Editing a nanobody against a bacterial tetratricopeptide repeat protein

The target, a bacterial tetratricopeptide repeat protein: MQEGQIGNAIELYRDILADSPRNVKARNNLGVLYDELGHPELALEQFEAAEGIDPQNIEVLTNYGSALAVLARYGEAEQLLLRALAIEPDSVVARASVGILNFRRGAYAAAELELRWVCEQDRESARAFYYHGETLNRLGRFDEALVALERATVLEPKNSRAFYTLGHLYDRKHMIEEATLMYRQARNYSENKPHPNELTRGEVRGY

The starting nanobody, numbered sequentially rather than by an antibody scheme: DVQLVESGGGLVQPGGSLRLSCAASESIFSINFMAWYRQGPGEQRELVAVIFADGSTKYADSVKGRFTISRDNAKNMVYLLMSNLRPEDTAVYYCNRLALDPWGQGTQVTVSS

In silico complex, binder last:
């Protein structure tokens, strides 16, 4: 979705909330849109309000926790995700968010366990394979990382970060031609699409 | 673990053509990078061609215009069509998931000099 289309959607949800300020779905959707635009404080404001209205909403708890994890507020993120899992212990989305939280805070062994399970439950999740592969890379399980990241690029061909990590993995194997191919793929896709929401990424980030 | 078995090699004259086959033991639908490598006598193994899941391809400069990599996901096959063969194409050819261990036995291509 282009920024103009996101801006139009934001105005629609703000209009809905002006008339119906307790609409949890609208607040959750607005929070997600603020995350997509890189406005993390505005996103958290909406998720916090939605959580206050419906504290048992698993989608809100998961989105709120994921947003906090991106901001490195790991303890708060964990509390929200554990509440989501207390309601639905086998939520694939919530367990994926726990796995990604653990990856972000450097708990790679714990992240690998969660993300392995998520990948088994959802063989089509590009995001889960991506973070599982990145986790395996940090654990030094390089051939497993290659396989997981390769799967992520099948599921999401424009994931430039996955290709970049593949390039590094091939460099470690002294496979210069293969690494070069991966870096070119990473560069091609980074110029065409914003990377998944990373609050520390400014913006123009060349290869 | 996906097992890859190469076949189709043989002795050919310069200018000839040959089609190599790579049979996979499991579905290759979810594998992005299928590749052919070759290793001549006393040389290091070199990347010859790569085919991505989206059908796009990349070739070593030494074979561009002469070799064509393709894949048939329904049959779990990867192919290398080699044309206008030269003596310097003589090598053992390997199919691989872009340099992951283990490697197969390969298939010998010999172009008479």
């Amino acid at each position: 979705m282009q920024e103009g289309q996101i801006g139009n959607a934001i105005e629609l949800y703000r209009d809905i909330l002006a008339d119906s300020p307790r609409n949890v779905k609208a607040r959750n959707n607005l929070g997600v849109l603020y995350d997509e635009l890189g406005h993390p404080e505005l996103a958290l404001e909406q998720f916090e309000a939605a959580e206050g209205i419906d504290p048992q909403n698993i989608e809100v708890l998961t989105n709120y926790g994921s947003a906090l994890a991106v901001l490195a507020r790991y303890g708060e993120a964990e509390q929200l995700l554990l509440r989501a899992l207390a309601i639905e212990p086998d939520s694939v989305v919530a367990r994926a968010s726990v796995g990604i939280l653990n990856f972000r805070r450097g708990a790679y062994a714990a992240a690998e366990l969660e993300l392995r399970w998520v990948c088994e439950q959802d063989r089509e999740s590009a995001r889960a394979f991506y973070y599982h592969g990145e986790t395996l890379n940090r654990l030094g399980r390089f051939d497993e990382a290659l396989v997981a990241l390769e799967r992520a690029t099948v599921l999401e061909p424009k994931n430039s970060r996955a290709f970049y990590t593949l390039g590094h993995l091939y460099d470690r194997k002294h496979m210069i031609e293969e690494a070069t191919l991966m870096y070119r793929q990473a560069r091609n896709y980074s110029e065409n699409k914003p990377h998944p929401n990373e609050l520390t990424r400014g913006e123009v980030r060349g290869y | 673990d996906v097992q890859l078995v190469e076949s189709g090699g043989g002795l050919v004259q310069p200018g000839g053509s040959l089609r190599l086959s790579c049979a996979a033991s499991e579905s290759i639908f979810s594998i992005n990078f299928m590749a052919w490598y070759r290793q001549g006598p006393g040389e290091q193994r070199e990347l010859v061609a790569v085919i991505f899941a989206d059908g796009s391809t990349k070739y070593a400069d030494s074979v561009k215009g002469r070799f064509t990599i393709s894949r048939d996901n329904a049959k779990n096959m990867v192919y290398l069509l080699m044309s206008n063969l030269r003596p310097e194409d003589t090598a053992v050819y390997y199919c691989n998931r872009l340099a992951l261990d283990p490697w197969g036995q390969g298939t010998q291509v010999t172009v008479s000099s």

Every structure and binding outcome described here was predicted by computation, and none was measured.

1. Phe29Met appeared to improve predicted binding over the starting design. In the binder's CDR1 loop, phenylalanine had only grazed the target's Val154, and methionine did the same, so the contacts did not explain the gain. This mutant became the baseline, the design on which the next edit was made and against which it was judged.

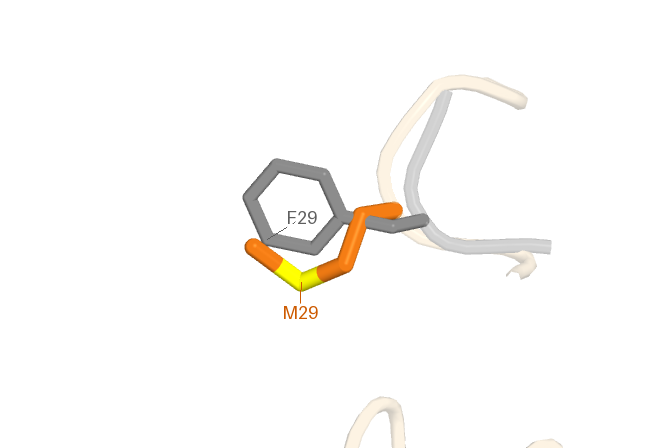
Phe29Met is shown with the old side chain in gray and the new one in orange, while target residues, blue in the close-ups, are too distant to be drawn here. The close-ups each come from a single predicted structure, whose polar contacts are dashed; the description keeps to bonds found in a majority of the models.

2. The computed effect of Asn32Asp on binding, judged against the baseline, was a large reduction. This CDR1 asparagine had made a backbone hydrogen bond to the target's Glu150, hydrogen-bonded to Thr153 and rested against Val154. With aspartate, the nanobody could not be placed reliably. Aspartate has nearly the same shape but a negative charge, which suggested repulsion from Glu150. The binder kept Asn32.

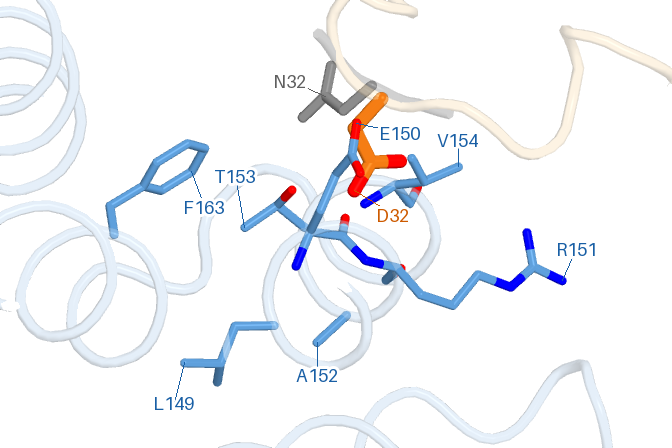
Asn32Asp is laid onto the baseline pose, near target residues Glu150, Thr153 and Val154.

3. Ala99Gly, in CDR3, seemed to help binding in the prediction. Alanine had leaned on the target's Met175, whereas glycine only brushed Met175 and Lys173. Lighter contact did not account for an improvement, but glycine allows backbone angles that other residues resist and may have let the loop settle more comfortably. The edit joined the baseline.

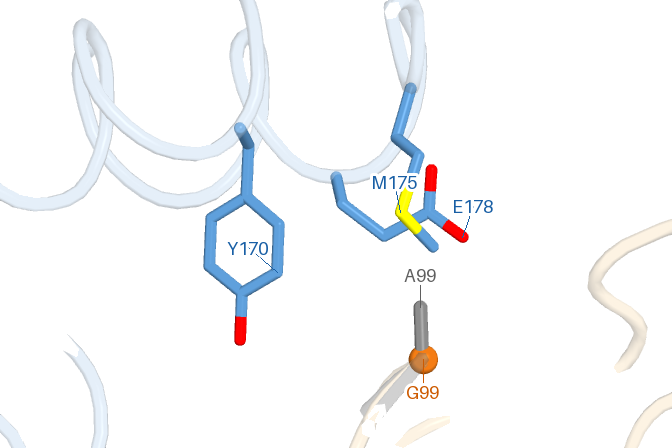
Ala99Gly is shown with target residues Tyr170, Met175 and Glu178.

4. The predicted affinity of Ser30Phe+Asn32Lys trailed far behind that of the baseline. In CDR1, Ser30 had lain against the target's Arg151, while phenylalanine merely skimmed Val154. The new lysine retained the backbone hydrogen bond to the target's Glu150 and bonded to the backbone of Thr153, and the binder's Phe52 gained contact with the target's Leu181. These modest changes did not explain so large a loss, and neither edit could be blamed separately. Both were dropped.

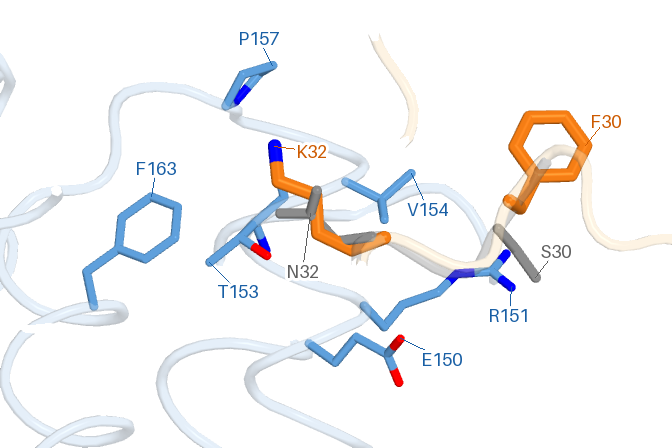
Ser30Phe+Asn32Lys is shown with target residues including Glu150, Arg151, Thr153 and Val154.

5. Relative to the baseline, Arg97Ile was predicted to bind far worse. The CDR3 arginine had formed a salt bridge with the target's Glu150, and the mutant had no dependable binding position. Isoleucine is short and uncharged, so it probably left that acidic side chain without a positive partner. Arginine stayed.

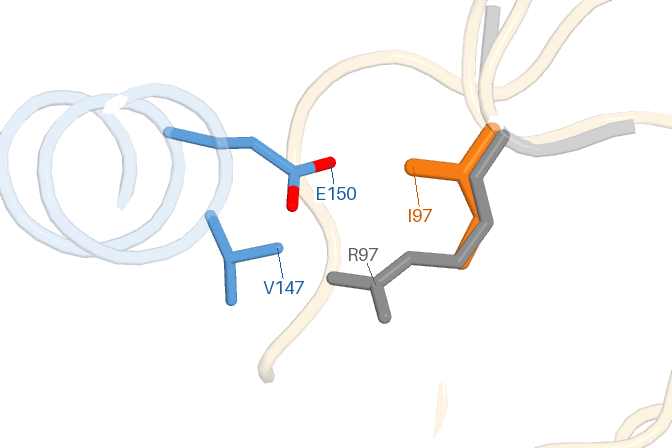
Arg97Ile is shown beside target residues Val147 and Glu150.

6. Phe33Ala appeared to impair modelled binding severely. This CDR1 phenylalanine had nestled against the target's Phe163, Leu166, Met182 and Glu150, with a backbone hydrogen bond to the last. After the edit, no convincing complex emerged. A methyl group presumably covered too little of the hydrophobic patch that the ring had occupied. The baseline was unchanged.

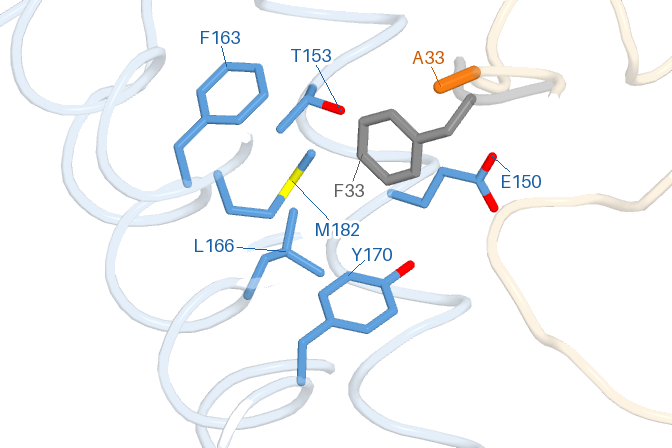
Phe33Ala is overlaid on the baseline pose among target residues Glu150, Phe163, Leu166 and Met182.

7. Judged against the baseline, the effect of Ser30Thr+Phe33Asn was a steep fall in predicted binding. The binder's Ser30 had touched the target's Arg151, and its Phe33 had covered the hydrophobic patch, but the mutant's placement was too uncertain to assign new contacts. A polar amide in place of the ring was the more drastic chemical change, although this pair alone could not separate the two effects. Neither edit was kept.

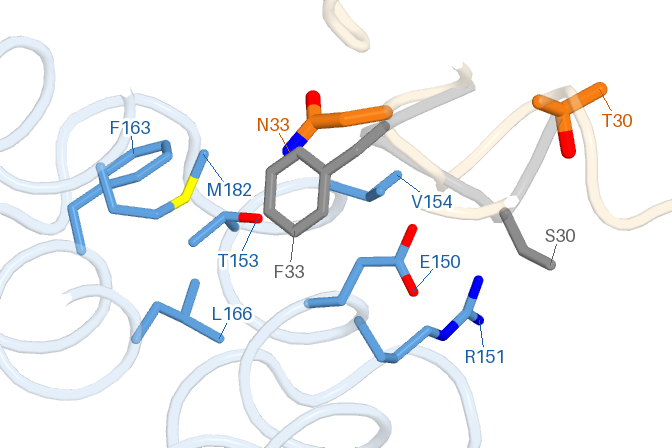
Ser30Thr+Phe33Asn is laid onto the baseline pose, with target residues including Arg151, Phe163, Leu166 and Met182.

8. Phe33Asn alone seemed to hurt predicted binding badly. The ring's contacts with the target's Phe163, Leu166 and Met182 again gave way to an uncertain placement, showing that this edit was damaging without Ser30Thr. Since both alanine and asparagine fared poorly, the position appeared to need a large nonpolar side chain. The binder retained Phe33.

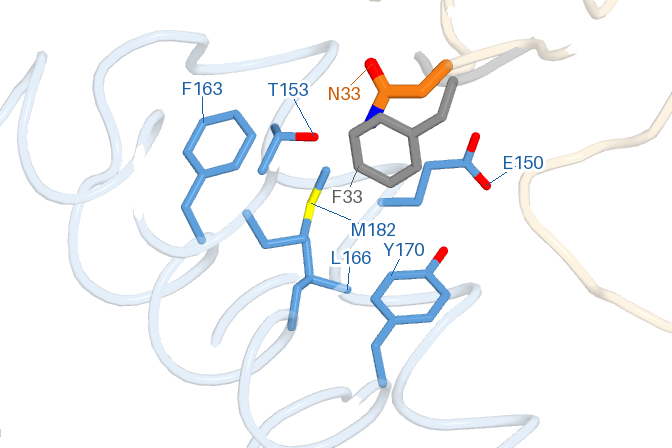
Phe33Asn is superimposed on the baseline pose, near target residues Glu150, Phe163, Leu166 and Met182.

9. The affinity computed for Ile31His fell far short of the baseline's. In CDR1, isoleucine had made only glancing contact with the target's Glu150 and Val154. Histidine pressed against Glu150 and hydrogen-bonded to it, but the nanobody shifted and its Phe33 lost contact with the target's Phe163. The new bond may have come at the expense of more valuable packing, a reason to inspect the whole interface after a local change. The edit was discarded.

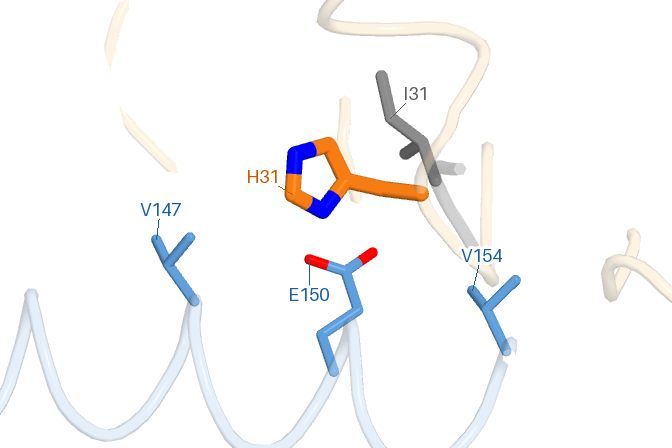
Ile31His is shown with target residues Val147, Glu150 and Val154.

10. Compared with the baseline, Ser30Tyr+Lys58Pro was expected to bind better. Where serine had met only the target's Arg151, tyrosine also reached Leu155 and Glu124, hydrogen-bonding to the latter. In CDR2, proline maintained the contact that lysine had made with the target's Leu181. Tyrosine's broad ring and hydroxyl offered a plausible explanation, but proline might also have helped by stiffening the backbone, and neither was tested alone. Both entered the baseline.

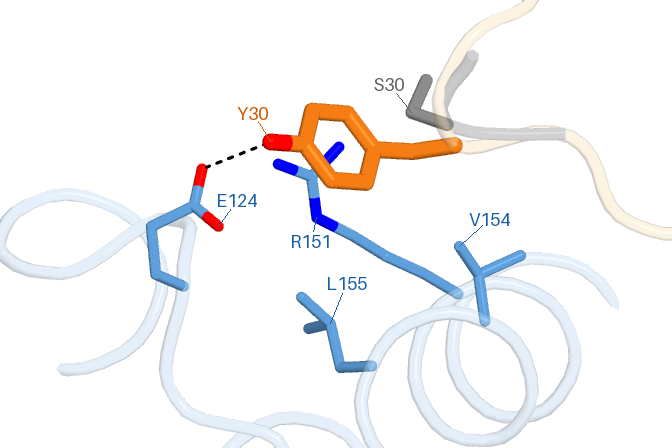
Ser30Tyr is shown with target residues Glu124, Arg151, Val154 and Leu155.

11. Leu98Phe+Gly99Ala appeared to weaken binding in the model. The CDR3 leucine had sat against the target's Tyr170 and Glu178 and made a backbone hydrogen bond to Tyr170. Phenylalanine touched both and reached the target's Met182, but the hydrogen bond disappeared, while alanine restored the packing against Met175. Because the pair also reversed a favorable edit, the loss could not be pinned on phenylalanine. The baseline stood.

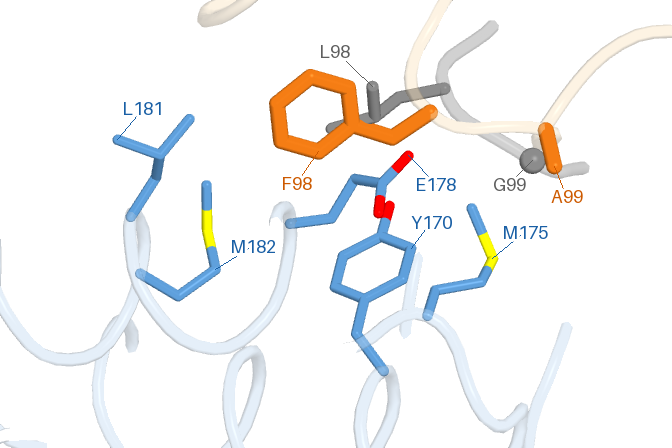
Leu98Phe+Gly99Ala is shown with target residues including Tyr170, Met175, Glu178 and Met182.

12. The predicted effect of Arg97Tyr was a large reduction in binding from the baseline. The salt bridge to the target's Glu150 vanished, and tyrosine found no lasting contact of its own. The binder's Phe33 also lost its backbone hydrogen bond to Glu150 and its contact with the target's Phe163, suggesting that the arginine helped hold CDR1 in place as well. The mutant was set aside.

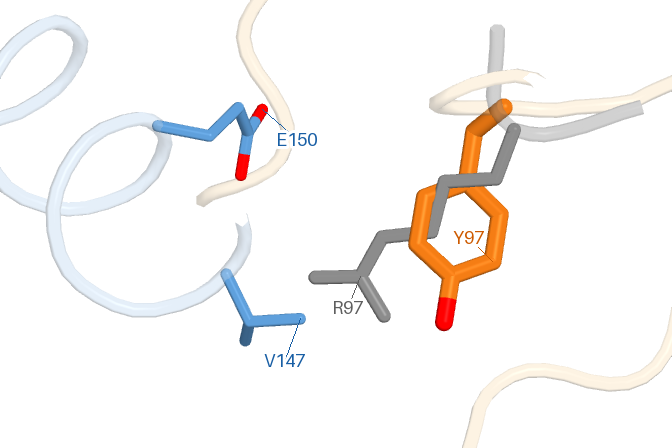
Arg97Tyr is shown next to target residues Val147 and Glu150.

13. Arg97Gly seemed to hurt computed binding, though less severely than the other edits at this position. Glycine made no stable contact with the target, and the salt bridge was gone. The binder's Asn32 and Phe33 lost packing against the target's Glu150, and Phe33 also parted from the target's Phe163. Meanwhile, binder residues Phe33, Leu47 and Leu98 picked up target residues Glu178, Glu177 and Leu146, respectively, which may have softened the loss. Arginine was again retained.

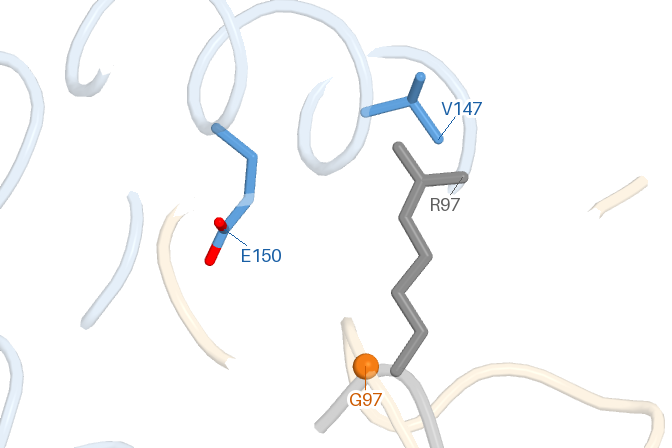
Arg97Gly is shown with target residues Val147 and Glu150.

14. The modelled affinity of Leu100Ala trailed that of the baseline. This CDR3 leucine had rested on the target's Leu146, whereas alanine made no persistent contact. Two leucines side by side shield each other from water, and alanine was probably too short to do that job. The edit was not carried forward.

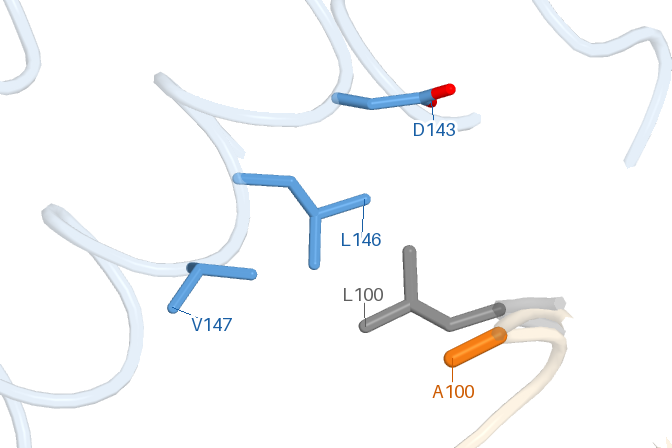
Leu100Ala is shown with target residues Asp143, Leu146 and Val147.

15. Relative to the baseline, Gly99Met was predicted to bind worse. Glycine had only brushed the target's Lys173 and Met175. Methionine settled against Met175, but the binder's Phe33 lost its backbone hydrogen bond to the target's Glu150 and its contact with Phe163. As with alanine here, closer contact with Met175 accompanied a poorer result, perhaps because a side chain interfered with how the loop sat. Glycine remained.

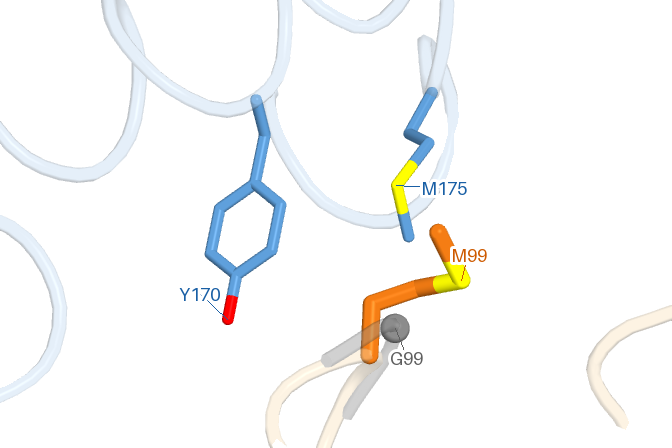
Gly99Met is shown beside target residues Tyr170 and Met175.

16. Phe52Ser appeared to impair predicted binding greatly. The CDR2 ring had lain across the target's Met182 and Gln185, and serine held no consistent contact. The binder's Phe33 gained the target's Leu181 but lost packing against Glu150 and Leu166, while the binder's Pro58 came away from Leu181. The ring therefore seemed to support neighboring contacts as well as its own. The edit was rejected.

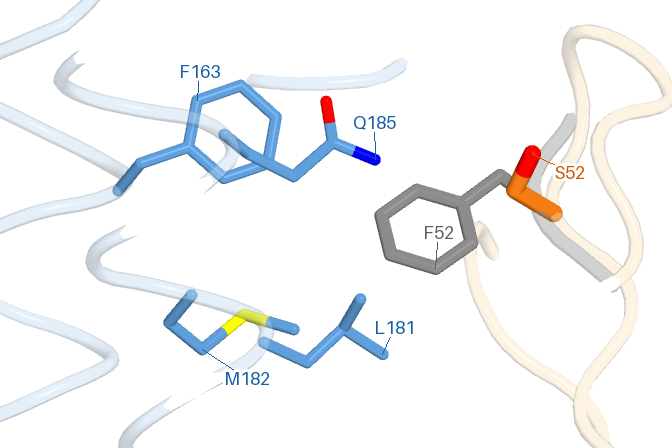
Phe52Ser is shown with target residues Phe163, Leu181, Met182 and Gln185.

17. The computed effect of Ile31Gly+Gly99Asp, judged against the baseline, was a sharp drop in binding. Both original residues had touched the target only lightly, Ile31 at the target's Glu150 and Val154 and Gly99 at its Lys173 and Met175, yet the mutant yielded no trustworthy complex. Glycine may have loosened CDR1, or aspartate may have constrained CDR3, but their contributions could not be separated. Neither was adopted.

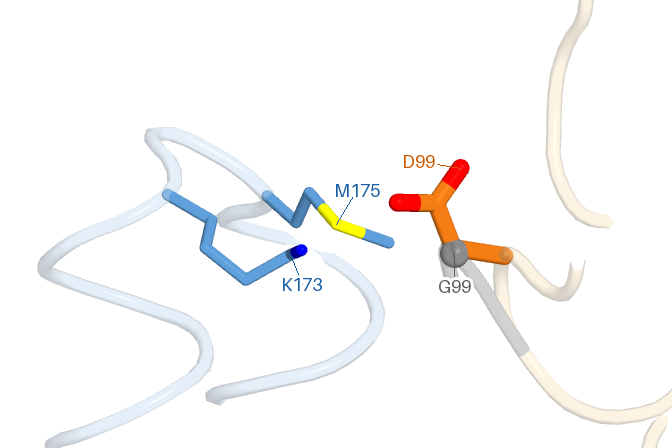
Gly99Asp is shown with target residues Lys173 and Met175.

The best design was the tenth mutant, which carried Phe29Met+Ser30Tyr+Lys58Pro+Ala99Gly. It had a confidently modelled interface and was predicted to bind far better than the starting nanobody.

Its sequence was: DVQLVESGGGLVQPGGSLRLSCAASESIMYINFMAWYRQGPGEQRELVAVIFADGSTPYADSVKGRFTISRDNAKNMVYLLMSNLRPEDTAVYYCNRLGLDPWGQGTQVTVSS

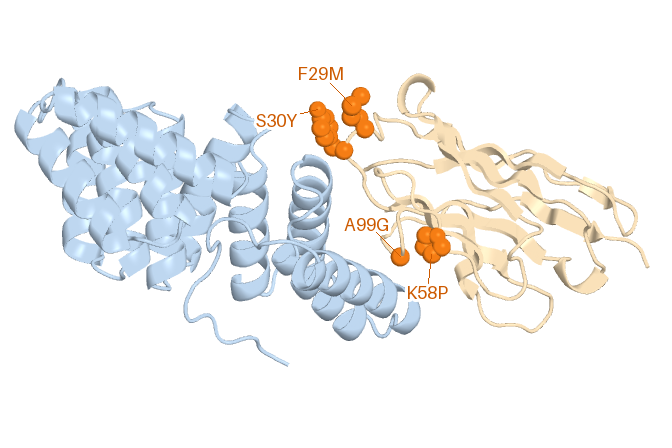
The final complex is shown with the target in pale blue, the binder in pale orange and the side chains that differ from the start as orange spheres.

Against this target, the predictions favored a binder that combined polar partners for the target's Glu150 with cover for the neighboring hydrophobic surface. On the polar side, the binder's Arg97 supplied a positive charge, and its neutral Asn32 hydrogen-bonded to the target's Glu150 and Thr153. On the hydrophobic side, large aromatic side chains were favored at binder positions 33 and 52, the first over the target's Phe163, Leu166 and Met182 and the second over Met182 and Gln185.

Around that core, the predictions favored leucine at binder position 100 to reach the target's Leu146, and glycine at position 99. The binder's Leu98 and framework Tyr37 added hydrogen bonds to the target's Tyr170 and Glu178, respectively, although neither was tested alone. Tyr30, which extended the binder's reach to the target's Glu124, was favored together with Pro58, and Met29 was preferred for reasons the contacts did not reveal.

The changes to avoid, by these predictions, were removing the positive charge at binder position 97, placing an acid at 32, shrinking the hydrophobic side chains at 33, 52 or 100, and adding bulk at 99. New contacts, such as those from histidine at 31 or methionine at 99, did not pay when they came with a less well seated Phe33.